# Nanobody Substitutions Against a DUF1573 Domain-Containing Protein

The target is a bacterial DUF1573 domain-containing protein, and the binder is a nanobody; each chain is numbered sequentially from its first residue.

Target sequence: MKLNLTILAFCFLGFGLNAQKNIESNGIKISTKQINCNIPAQGYESDLIQLTIENQSNTVKTVTYSFELYYDGECATCGHEEYTYTQILQPKEVLVGECLDRTHFGLTIFHHMPAHLTKTTLTDFNIKNVVVK

Starting nanobody: QVQLVESGGGLVQAGGSLRLSCVVSGSKSSNSIMGWYRQAPGKQRELVAAISNEGDTYYVDSVKGRFTISKDNAKKTVYLQMNSLKPEDTADYFCNLFDYPPTPIFVWGQGTQVTVSS

Modelled complex:
């Protein structure tokens, strides 16, 4: 354990958010993964957490959920109701977050950008209060 | 919705100066990066300058020492002061806002044309 405190620090730096999560409730499956959004024509470089929401049932489903997001170790969304989203899915429909989607809020989460744009990074996230009707 | 409106473009002779302005409306302005990009005909849009919420600035090498990005939070305006203009600075200039935590919001203005004659 001598100079191994440096090794423990590297282990705690962990190098990577756990971007893969899976939640299933009442015929709805929510899964997440990191995606790289490099769109040179628009000068856009960002890593995002992509949500995929699938209605596995044969009926229309309405899913409501909230983001709990930690940037640089601090909760950026705690106490704020505006980070609650509702999606309506037709039978067997799949919604997938896209890099520059401006029509389906709540399907992507900002993770990281090159340091000359911002040093802020997502350090943890949870999808909470999932309600399926 | 967030909207960006650019102004200040025009025709100028080489060696001249222009100041571009970008007025932001509809933003809550909690954490954002604002930038100026440019696009010459047939080229990809490229970052020219950016300013973080903390006031840190970035410039592409071709404009360092000639261009200055700044902001006025009271007027919700970001500026690009362009000095010692060269014909190769000719492009459409676009203001950009990126609000990043929590859900990314990425917004462009309509652009303003800058033409530098030799």
């Amino acid at each position: 354990m001598k100079l191994n405190l440096t090794i423990l620090a590297f282990c705690f730096l962990g190098f990577g958010l756990n971007a893969q999560k899976n939640i299933e409730s009442n015929g709805i499956k929510i899964s997440t993964k990191q995606i790289n959004c490099n769109i040179p024509a628009q000068g856009y470089e960002s890593d995002l957490i992509q949500l995929t929401i699938e209605n596995q049932s044969n009926t229309v489903k309405t899913v409501t959920y909230s983001f709990e997001l930690y940037y640089d170790g601090e909760c950026a969304t705690c106490g704020h109701e505006e980070y609650t989203y509702t999606q309506i899915l037709q039978p067997k429909e799949v919604l997938v977050g896209e890099c520059l989607d401006r029509t389906h809020f709540g399907l992507t989460i900002f993770h990281h950008m090159p340091a000359h744009l911002t040093k802020t990074t997502l350090t943890d996230f949870n999808i909470k209060n999932v309600v399926v009707k | 919705q967030v909207q960006l409106v650019e102004s200040g473009g025009g025709l100028v002779q080489a060696g001249g100066s222009l100041r571009l302005s970008c007025v932001v409306s509809g933003s809550k302005s909690s954490n954002s990066i604002m930038g100026w990009y440019r696009q010459a005909p047939g080229k990809q849009r490229e970052l020219v300058a950016a300013i973080s919420n903390e006031g840190d600035t970035y410039y592409v090498d071709s404009v360092k020492g000639r261009f200055t990005i700044s902001k006025d939070n009271a007027k919700k305006t970001v500026y690009l002061q362009m000095n010692s203009l060269k014909p190769e600075d000719t492009a459409d200039y676009f203001c950009n806002l990126f609000d990043y935590p929590p859900t990314p919001i990425f917004v462009w203005g309509q652009g303003t044309q800058v033409t530098v004659s030799s």

Every structure and every binding outcome described here is computed, and none has been measured.

## 1. Position 106, F to M

Q: The starting design is the first incumbent. Its computed structure does not place the nanobody reliably on the target, so no contact can be assigned to F106, a CDR3 residue. The candidate carries F to M at position 106. What happens to predicted binding?

A: Predicted affinity stays about level, and the incumbent is kept. The candidate's placement is just as uncertain, so M106 has no dependable contacts either. Both side chains are large and nonpolar, which may be why the exchange matters so little.

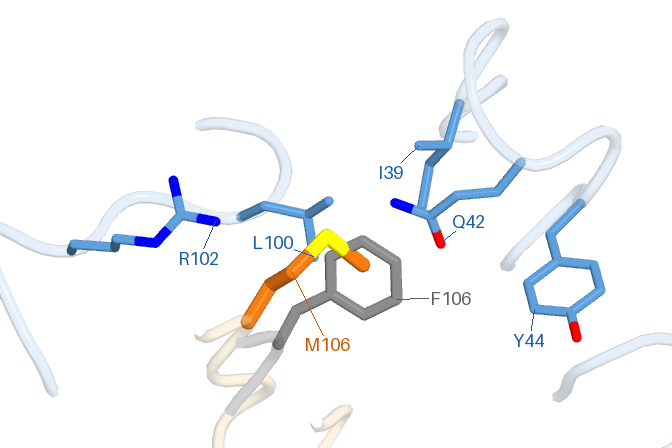
Close-up of F106M, with the old side chain in gray, the new one in orange and target residues I39, Q42, Y44, L100 and R102 in blue. These views use one predicted model apiece and draw its polar contacts as dashes; the text goes by what most predictions agree on, which may be fewer bonds.

## 2. Position 33, I to L

Q: I33 lies in CDR1 of the same incumbent, again with no trustworthy contacts to report. The candidate substitutes I to L at position 33. Does the prediction move?

A: Hardly at all: predicted binding is neither clearly stronger nor clearly weaker, and the incumbent stays. L33 has no reliably placed contacts. Isoleucine and leucine are equally greasy and almost the same size, so a neutral result is unsurprising.

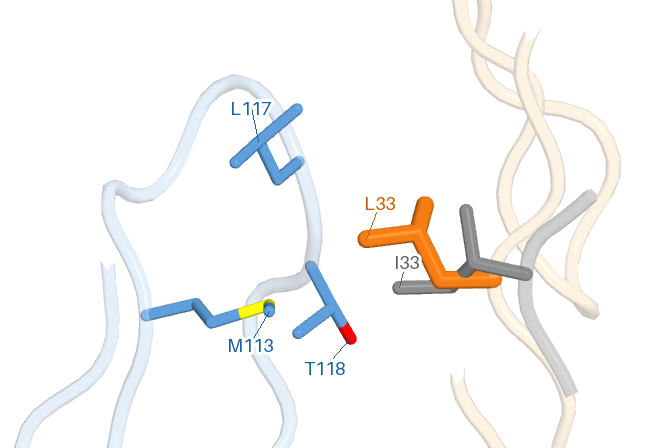
Close-up of I33L, with target residues M113, L117 and T118 drawn.

## 3. Position 31, N to F

Q: N31, also in CDR1, is a polar residue whose contacts cannot be read from the uncertain structure. The candidate replaces it with an aromatic one, N to F at position 31. Stronger, weaker or unchanged?

A: The candidate is predicted to bind more tightly and becomes the incumbent. The nanobody now has a confident placement, in which F31 rests against the target's A76. A plausible inference is that a large nonpolar ring suits this small nonpolar neighbor better than a polar amide does.

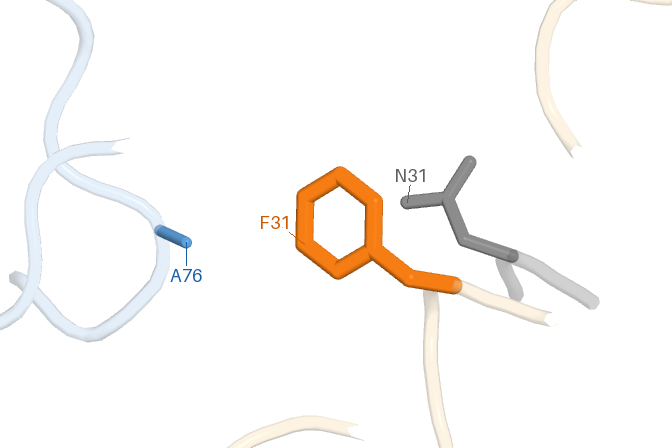
Close-up of N31F, with target residue A76 drawn.

## 4. Position 98, F to W

Q: With the nanobody now placed, F98 in CDR3 can be seen touching the target's Y44, F110 and M113. The candidate makes the aromatic side chain bigger, F to W at position 98. Does the extra surface help?

A: Predicted binding is weaker, so the incumbent is retained. The confident placement is lost as well, leaving no contacts to assign to W98. Tryptophan is bulkier than phenylalanine, and it may simply be too large for the space here.

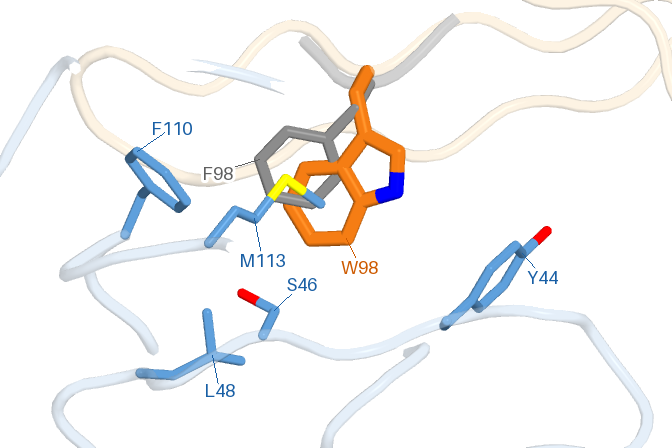
Close-up of F98W, with target residues Y44, S46, L48, F110 and M113 drawn.

## 5. Position 100, Y to L

Q: Y100, in the middle of CDR3, sits against F110 and T120 of the target. The candidate swaps its ring for an aliphatic side chain, Y to L at position 100. Can leucine stand in?

A: Not according to the prediction: affinity is expected to be reduced, and the incumbent holds its place. L100 has no reliably placed contacts. Leucine is nonpolar but lacks both the aromatic ring and the hydroxyl, and losing one or both probably costs something beside F110 and T120.

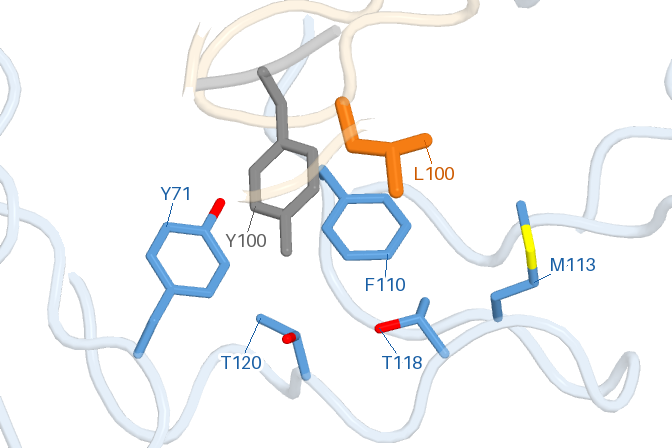
Close-up of Y100L, with target residues Y71, F110, M113, T118 and T120 drawn.

## 6. Position 100, Y to T

Q: The same tyrosine, with the same contacts to the target's F110 and T120, is now replaced by a small side chain that keeps a hydroxyl: Y to T at position 100. How does this candidate compare with the incumbent?

A: Predicted affinity falls by a large margin, and the incumbent remains. Again the placement is not confident. Threonine's hydroxyl evidently does not make up for the missing ring; the likely problem is that so small a side chain leaves most of tyrosine's contact surface unfilled.

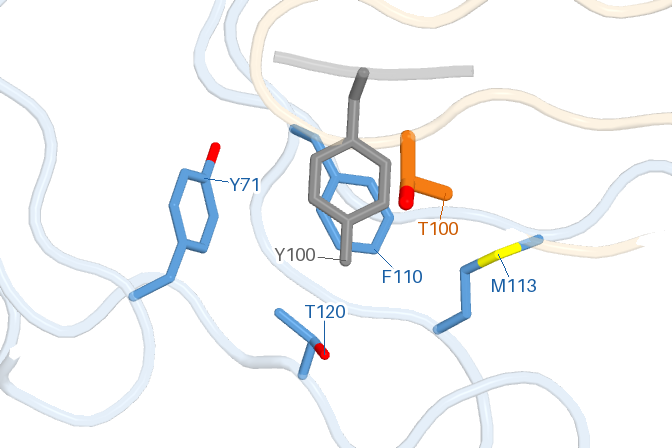
Close-up of Y100T, with target residues Y71, F110, M113 and T120 drawn.

## 7. Position 103, T to N

Q: T103 in CDR3 lies against the target's F105, and its side chain hydrogen-bonds to the backbone of G106 and T108. The candidate has T to N at position 103, trading a hydroxyl for an amide. What is the effect?

A: Predicted binding is stronger, and the candidate becomes the incumbent. N103 keeps F105 and the bond to the backbone of G106, gives up the one to T108, and adds both contact and a hydrogen bond with Y85. The longer, polar amide seems well suited to this polar stretch of the target.

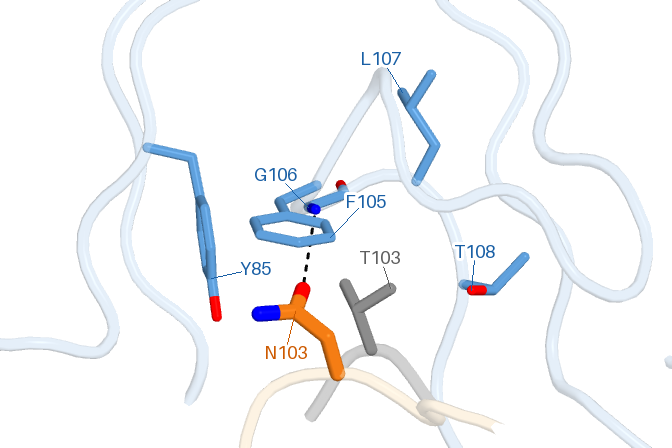
Close-up of T103N, with target residues Y85, F105, G106, L107 and T108 drawn.

## 8. Position 58, Y to G

Q: Y58 in CDR2 rests against H116 of the target. The candidate removes the side chain altogether, Y to G at position 58. How much does that one contact matter?

A: A great deal, it appears: the candidate is predicted to bind far more weakly, and the incumbent stays. G58 keeps only a marginal touch on H116. Elsewhere, the binder's P102 gains contact with the target's F67 while P104 loses I109. The simplest inference is that glycine leaves a gap where the tyrosine ring was.

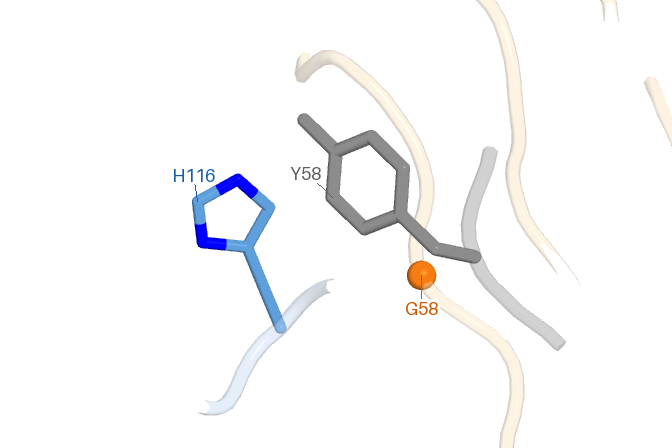
Close-up of Y58G, with target residue H116 drawn.

## 9. Position 98, F to Y

Q: F98 still touches the target's Y44, F110 and M113. The candidate adds just a hydroxyl to the ring, F to Y at position 98. Is a polar group welcome?

A: Affinity is expected to drop sharply, and the incumbent is kept. This happens even though Y98 keeps all three contacts and gains hydrogen bonds to Y44 and S46. More contacts on paper do not guarantee a better prediction; perhaps placing a polar hydroxyl in a largely greasy setting costs more than the new bonds return.

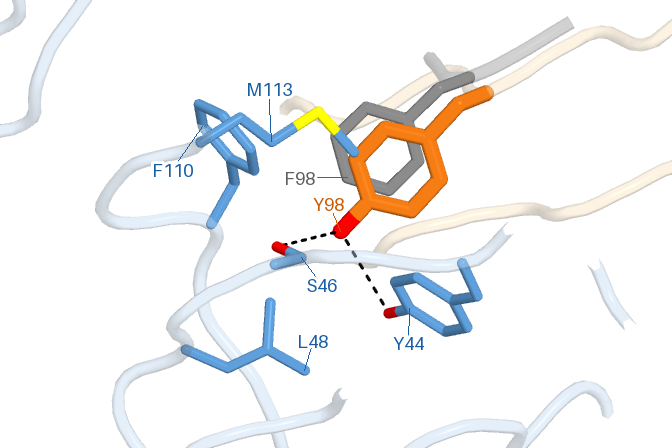
Close-up of F98Y, with target residues Y44, S46, L48, F110 and M113 drawn.

## 10. Position 103, N to L

Q: N103 hydrogen-bonds to the target's Y85 and to the backbone of G106, and also lies against Y85 and F105. The candidate puts a nonpolar side chain there, N to L at position 103. What follows?

A: Predicted binding is weaker, so N103 stays in the incumbent. L103 touches F105 and T108 only, and the whole nanobody shifts. Binder residues Y37, Q44 and L47 pick up hydrogen bonds around the target's H116 and L117, but I33 loses L117 and T118, and Y58 loses H116. Leucine's side chain cannot hydrogen-bond, which probably contributes.

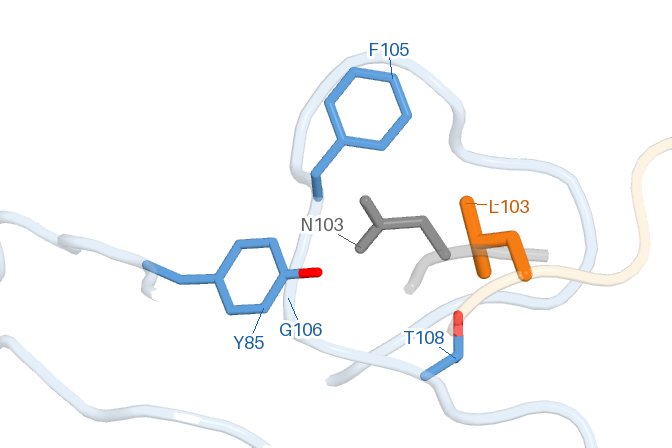
Close-up of N103L, with target residues Y85, F105, G106 and T108 drawn.

## 11. Position 33, I to H

Q: In the confidently placed incumbent, I33 sits against M113, L117 and T118 of the target. The candidate makes this residue polar, I to H at position 33. Is it tolerated?

A: No; the candidate is predicted to bind much more weakly, and the incumbent continues. H33 retains only a slight touch on L117. Histidine is polar and can carry a positive charge, a likely mismatch for the nonpolar M113 and L117.

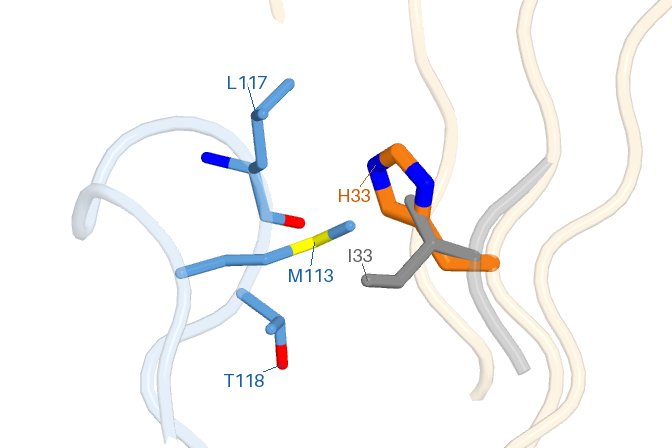
Close-up of I33H, with target residues M113, L117 and T118 drawn.

## 12. Position 102, P to V

Q: P102 in CDR3 rests against two target tyrosines, Y83 and Y85. The candidate exchanges one nonpolar residue for another, P to V at position 102. Does it make a difference?

A: Yes: predicted affinity rises, and the candidate is the new incumbent. V102 keeps both tyrosines and adds F67. Next to it, the binder's P101 gains L69, Y71 and a backbone-to-backbone hydrogen bond with F110, while P104 loses T108 and I109. Valine's nonpolar side chain fits these aromatic neighbors, though the rearrangement around it may matter as much.

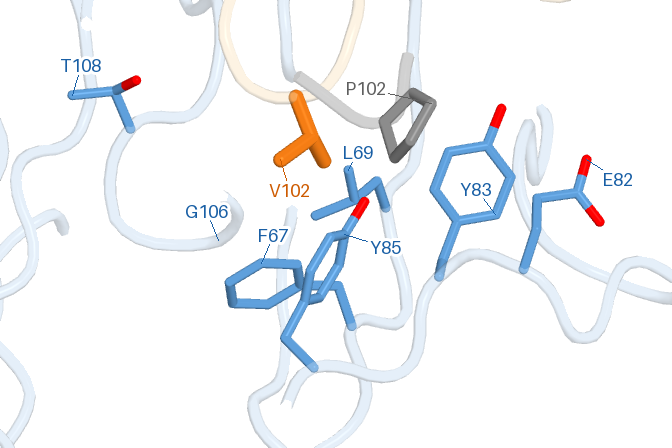
Close-up of P102V, with target residues F67, L69, E82, Y83, Y85, G106 and T108 drawn.

## 13. Position 98, F to I

Q: F98 remains against the target's Y44, F110 and M113. This time the candidate drops the ring for a branched aliphatic side chain, F to I at position 98. Better or worse?

A: It is predicted to bind more weakly, and the incumbent is unchanged. I98 keeps F110 and M113 but no longer reaches Y44. That loss is a tempting explanation, yet the contacts alone do not establish it.

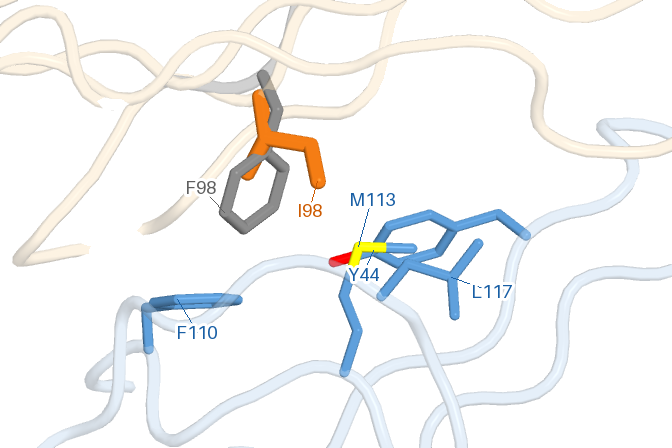
Close-up of F98I, with target residues Y44, F110, M113 and L117 drawn.

## 14. Position 101, P to L

Q: P101 in CDR3 touches the target's L69, Y71 and Y83 and shares a backbone-to-backbone hydrogen bond with F110. The candidate has P to L at position 101. Can a larger nonpolar residue do the same job?

A: Predicted binding is far weaker, and P101 is retained in the incumbent. Oddly, L101 preserves every one of those contacts. The losses are in its binder neighbors: Y100 leaves Y71, V102 leaves Y83 and F106 leaves G43. Leucine is more flexible than proline, so it may hold the loop less firmly.

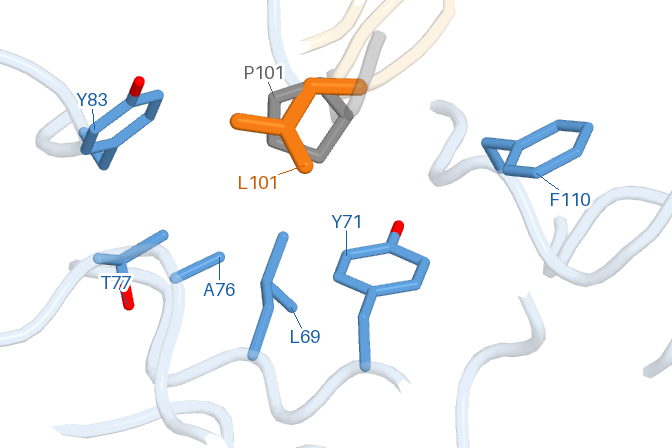
Close-up of P101L, with target residues L69, Y71, A76, T77, Y83 and F110 drawn.

## 15. Position 106, F to L

Q: F106 can now be seen against the target's G43, Y44 and M113. The candidate substitutes F to L at position 106. Is the aromatic ring needed?

A: Apparently not, since predicted affinity is about the same; the incumbent stays. L106 keeps only Y44, while the binder's F98 gains S46 and P104 gains T108. Leucine is still nonpolar, and that may be enough at this position.

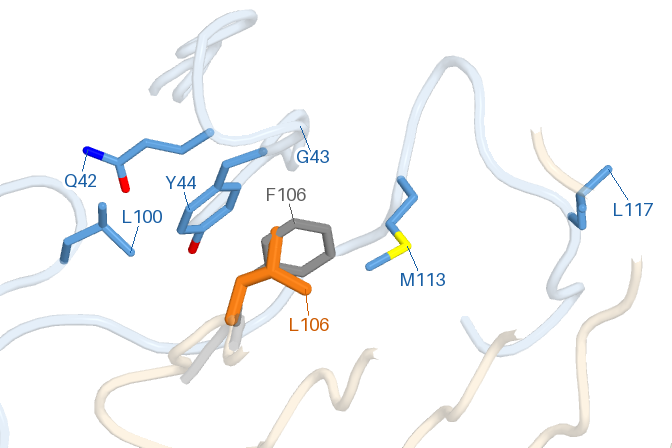
Close-up of F106L, with target residues Q42, G43, Y44, L100, M113 and L117 drawn.

## 16. Position 52, S to N

Q: S52 in CDR2 has no lasting contact with the target. The candidate replaces it with a somewhat larger polar residue, S to N at position 52. Does a position away from the contacts matter?

A: Predicted binding is weaker, and the incumbent is kept. N52 makes no lasting contact either. The one recorded change is that the binder's F106 loses the target's G43, but F106L loses that contact too without a predicted penalty. The contacts therefore leave this result unexplained.

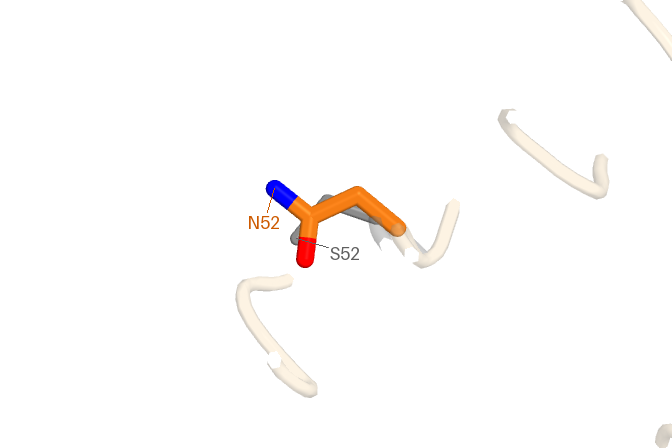
Close-up of S52N, with the old binder laid onto the new pose and no target residue close enough to be drawn.

## 17. Position 98, F to L

Q: F98 touches Y44, F110 and M113 of the target, as before. The candidate again offers an aliphatic side chain, F to L at position 98. Does it behave like isoleucine?

A: It does not: the candidate is expected to enhance affinity and becomes the incumbent. Yet L98 touches F110 and M113 and loses Y44, just as I98 does. The one recorded gain is elsewhere, where the binder's I33 reaches T120. Leucine and isoleucine differ in where they branch, so shape may decide, but the contacts do not prove it.

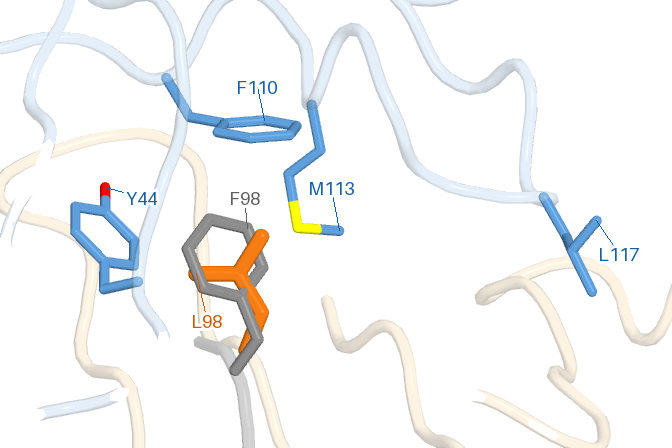
Close-up of F98L, with target residues Y44, F110, M113 and L117 drawn.

## The overall best

The best design is the last incumbent, which carries N31F, T103N, P102V and F98L. It is predicted to bind far more strongly than the starting nanobody, with a confident placement.

Final nanobody: QVQLVESGGGLVQAGGSLRLSCVVSGSKSSFSIMGWYRQAPGKQRELVAAISNEGDTYYVDSVKGRFTISKDNAKKTVYLQMNSLKPEDTADYFCNLLDYPVNPIFVWGQGTQVTVSS

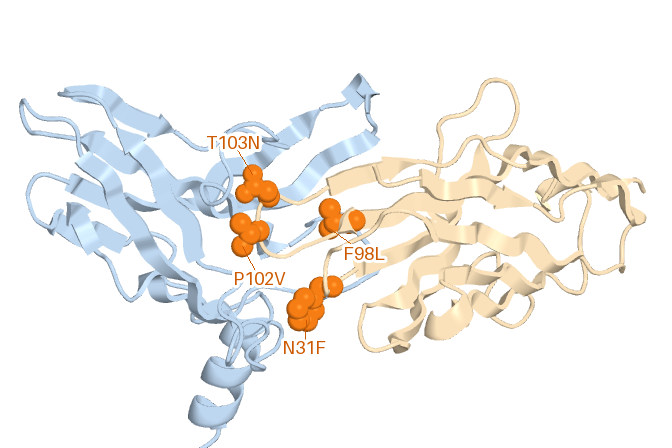
The whole final complex, with the target in pale blue, the binder in pale orange and the side chains that differ from the start as orange spheres.

## What this target wants from a binder

The predictions favor a mostly nonpolar CDR3 with one well-placed polar residue. At binder position 98, a leucine facing the target's F110 and M113 does best; tryptophan, tyrosine and isoleucine all fare worse than phenylalanine. Position 100 favors tyrosine, against Y71, F110 and T120. Position 101 favors proline, and 102 favors valine, near F67, Y83 and Y85. Position 103 favors asparagine, whose side chain finally hydrogen-bonds to the backbone of D101, H104 and G106. Position 106 is more forgiving, provided the residue is large and nonpolar.

Outside CDR3, the predictions favor phenylalanine at 31, beside A76, and a nonpolar residue at 33, although leucine was tried there only before the placement was confident. Tyrosine at 58 should keep its bulk, near L117 and T118.

What to avoid is polarity at 33 or 98, loss of the ring at 100, and leucine at 101 or 103. Serine at 52 is best left alone, for reasons still unclear. One open question is the binder's E54, which sits close to the target's D72: two like charges that may repel, in a spot no candidate tested.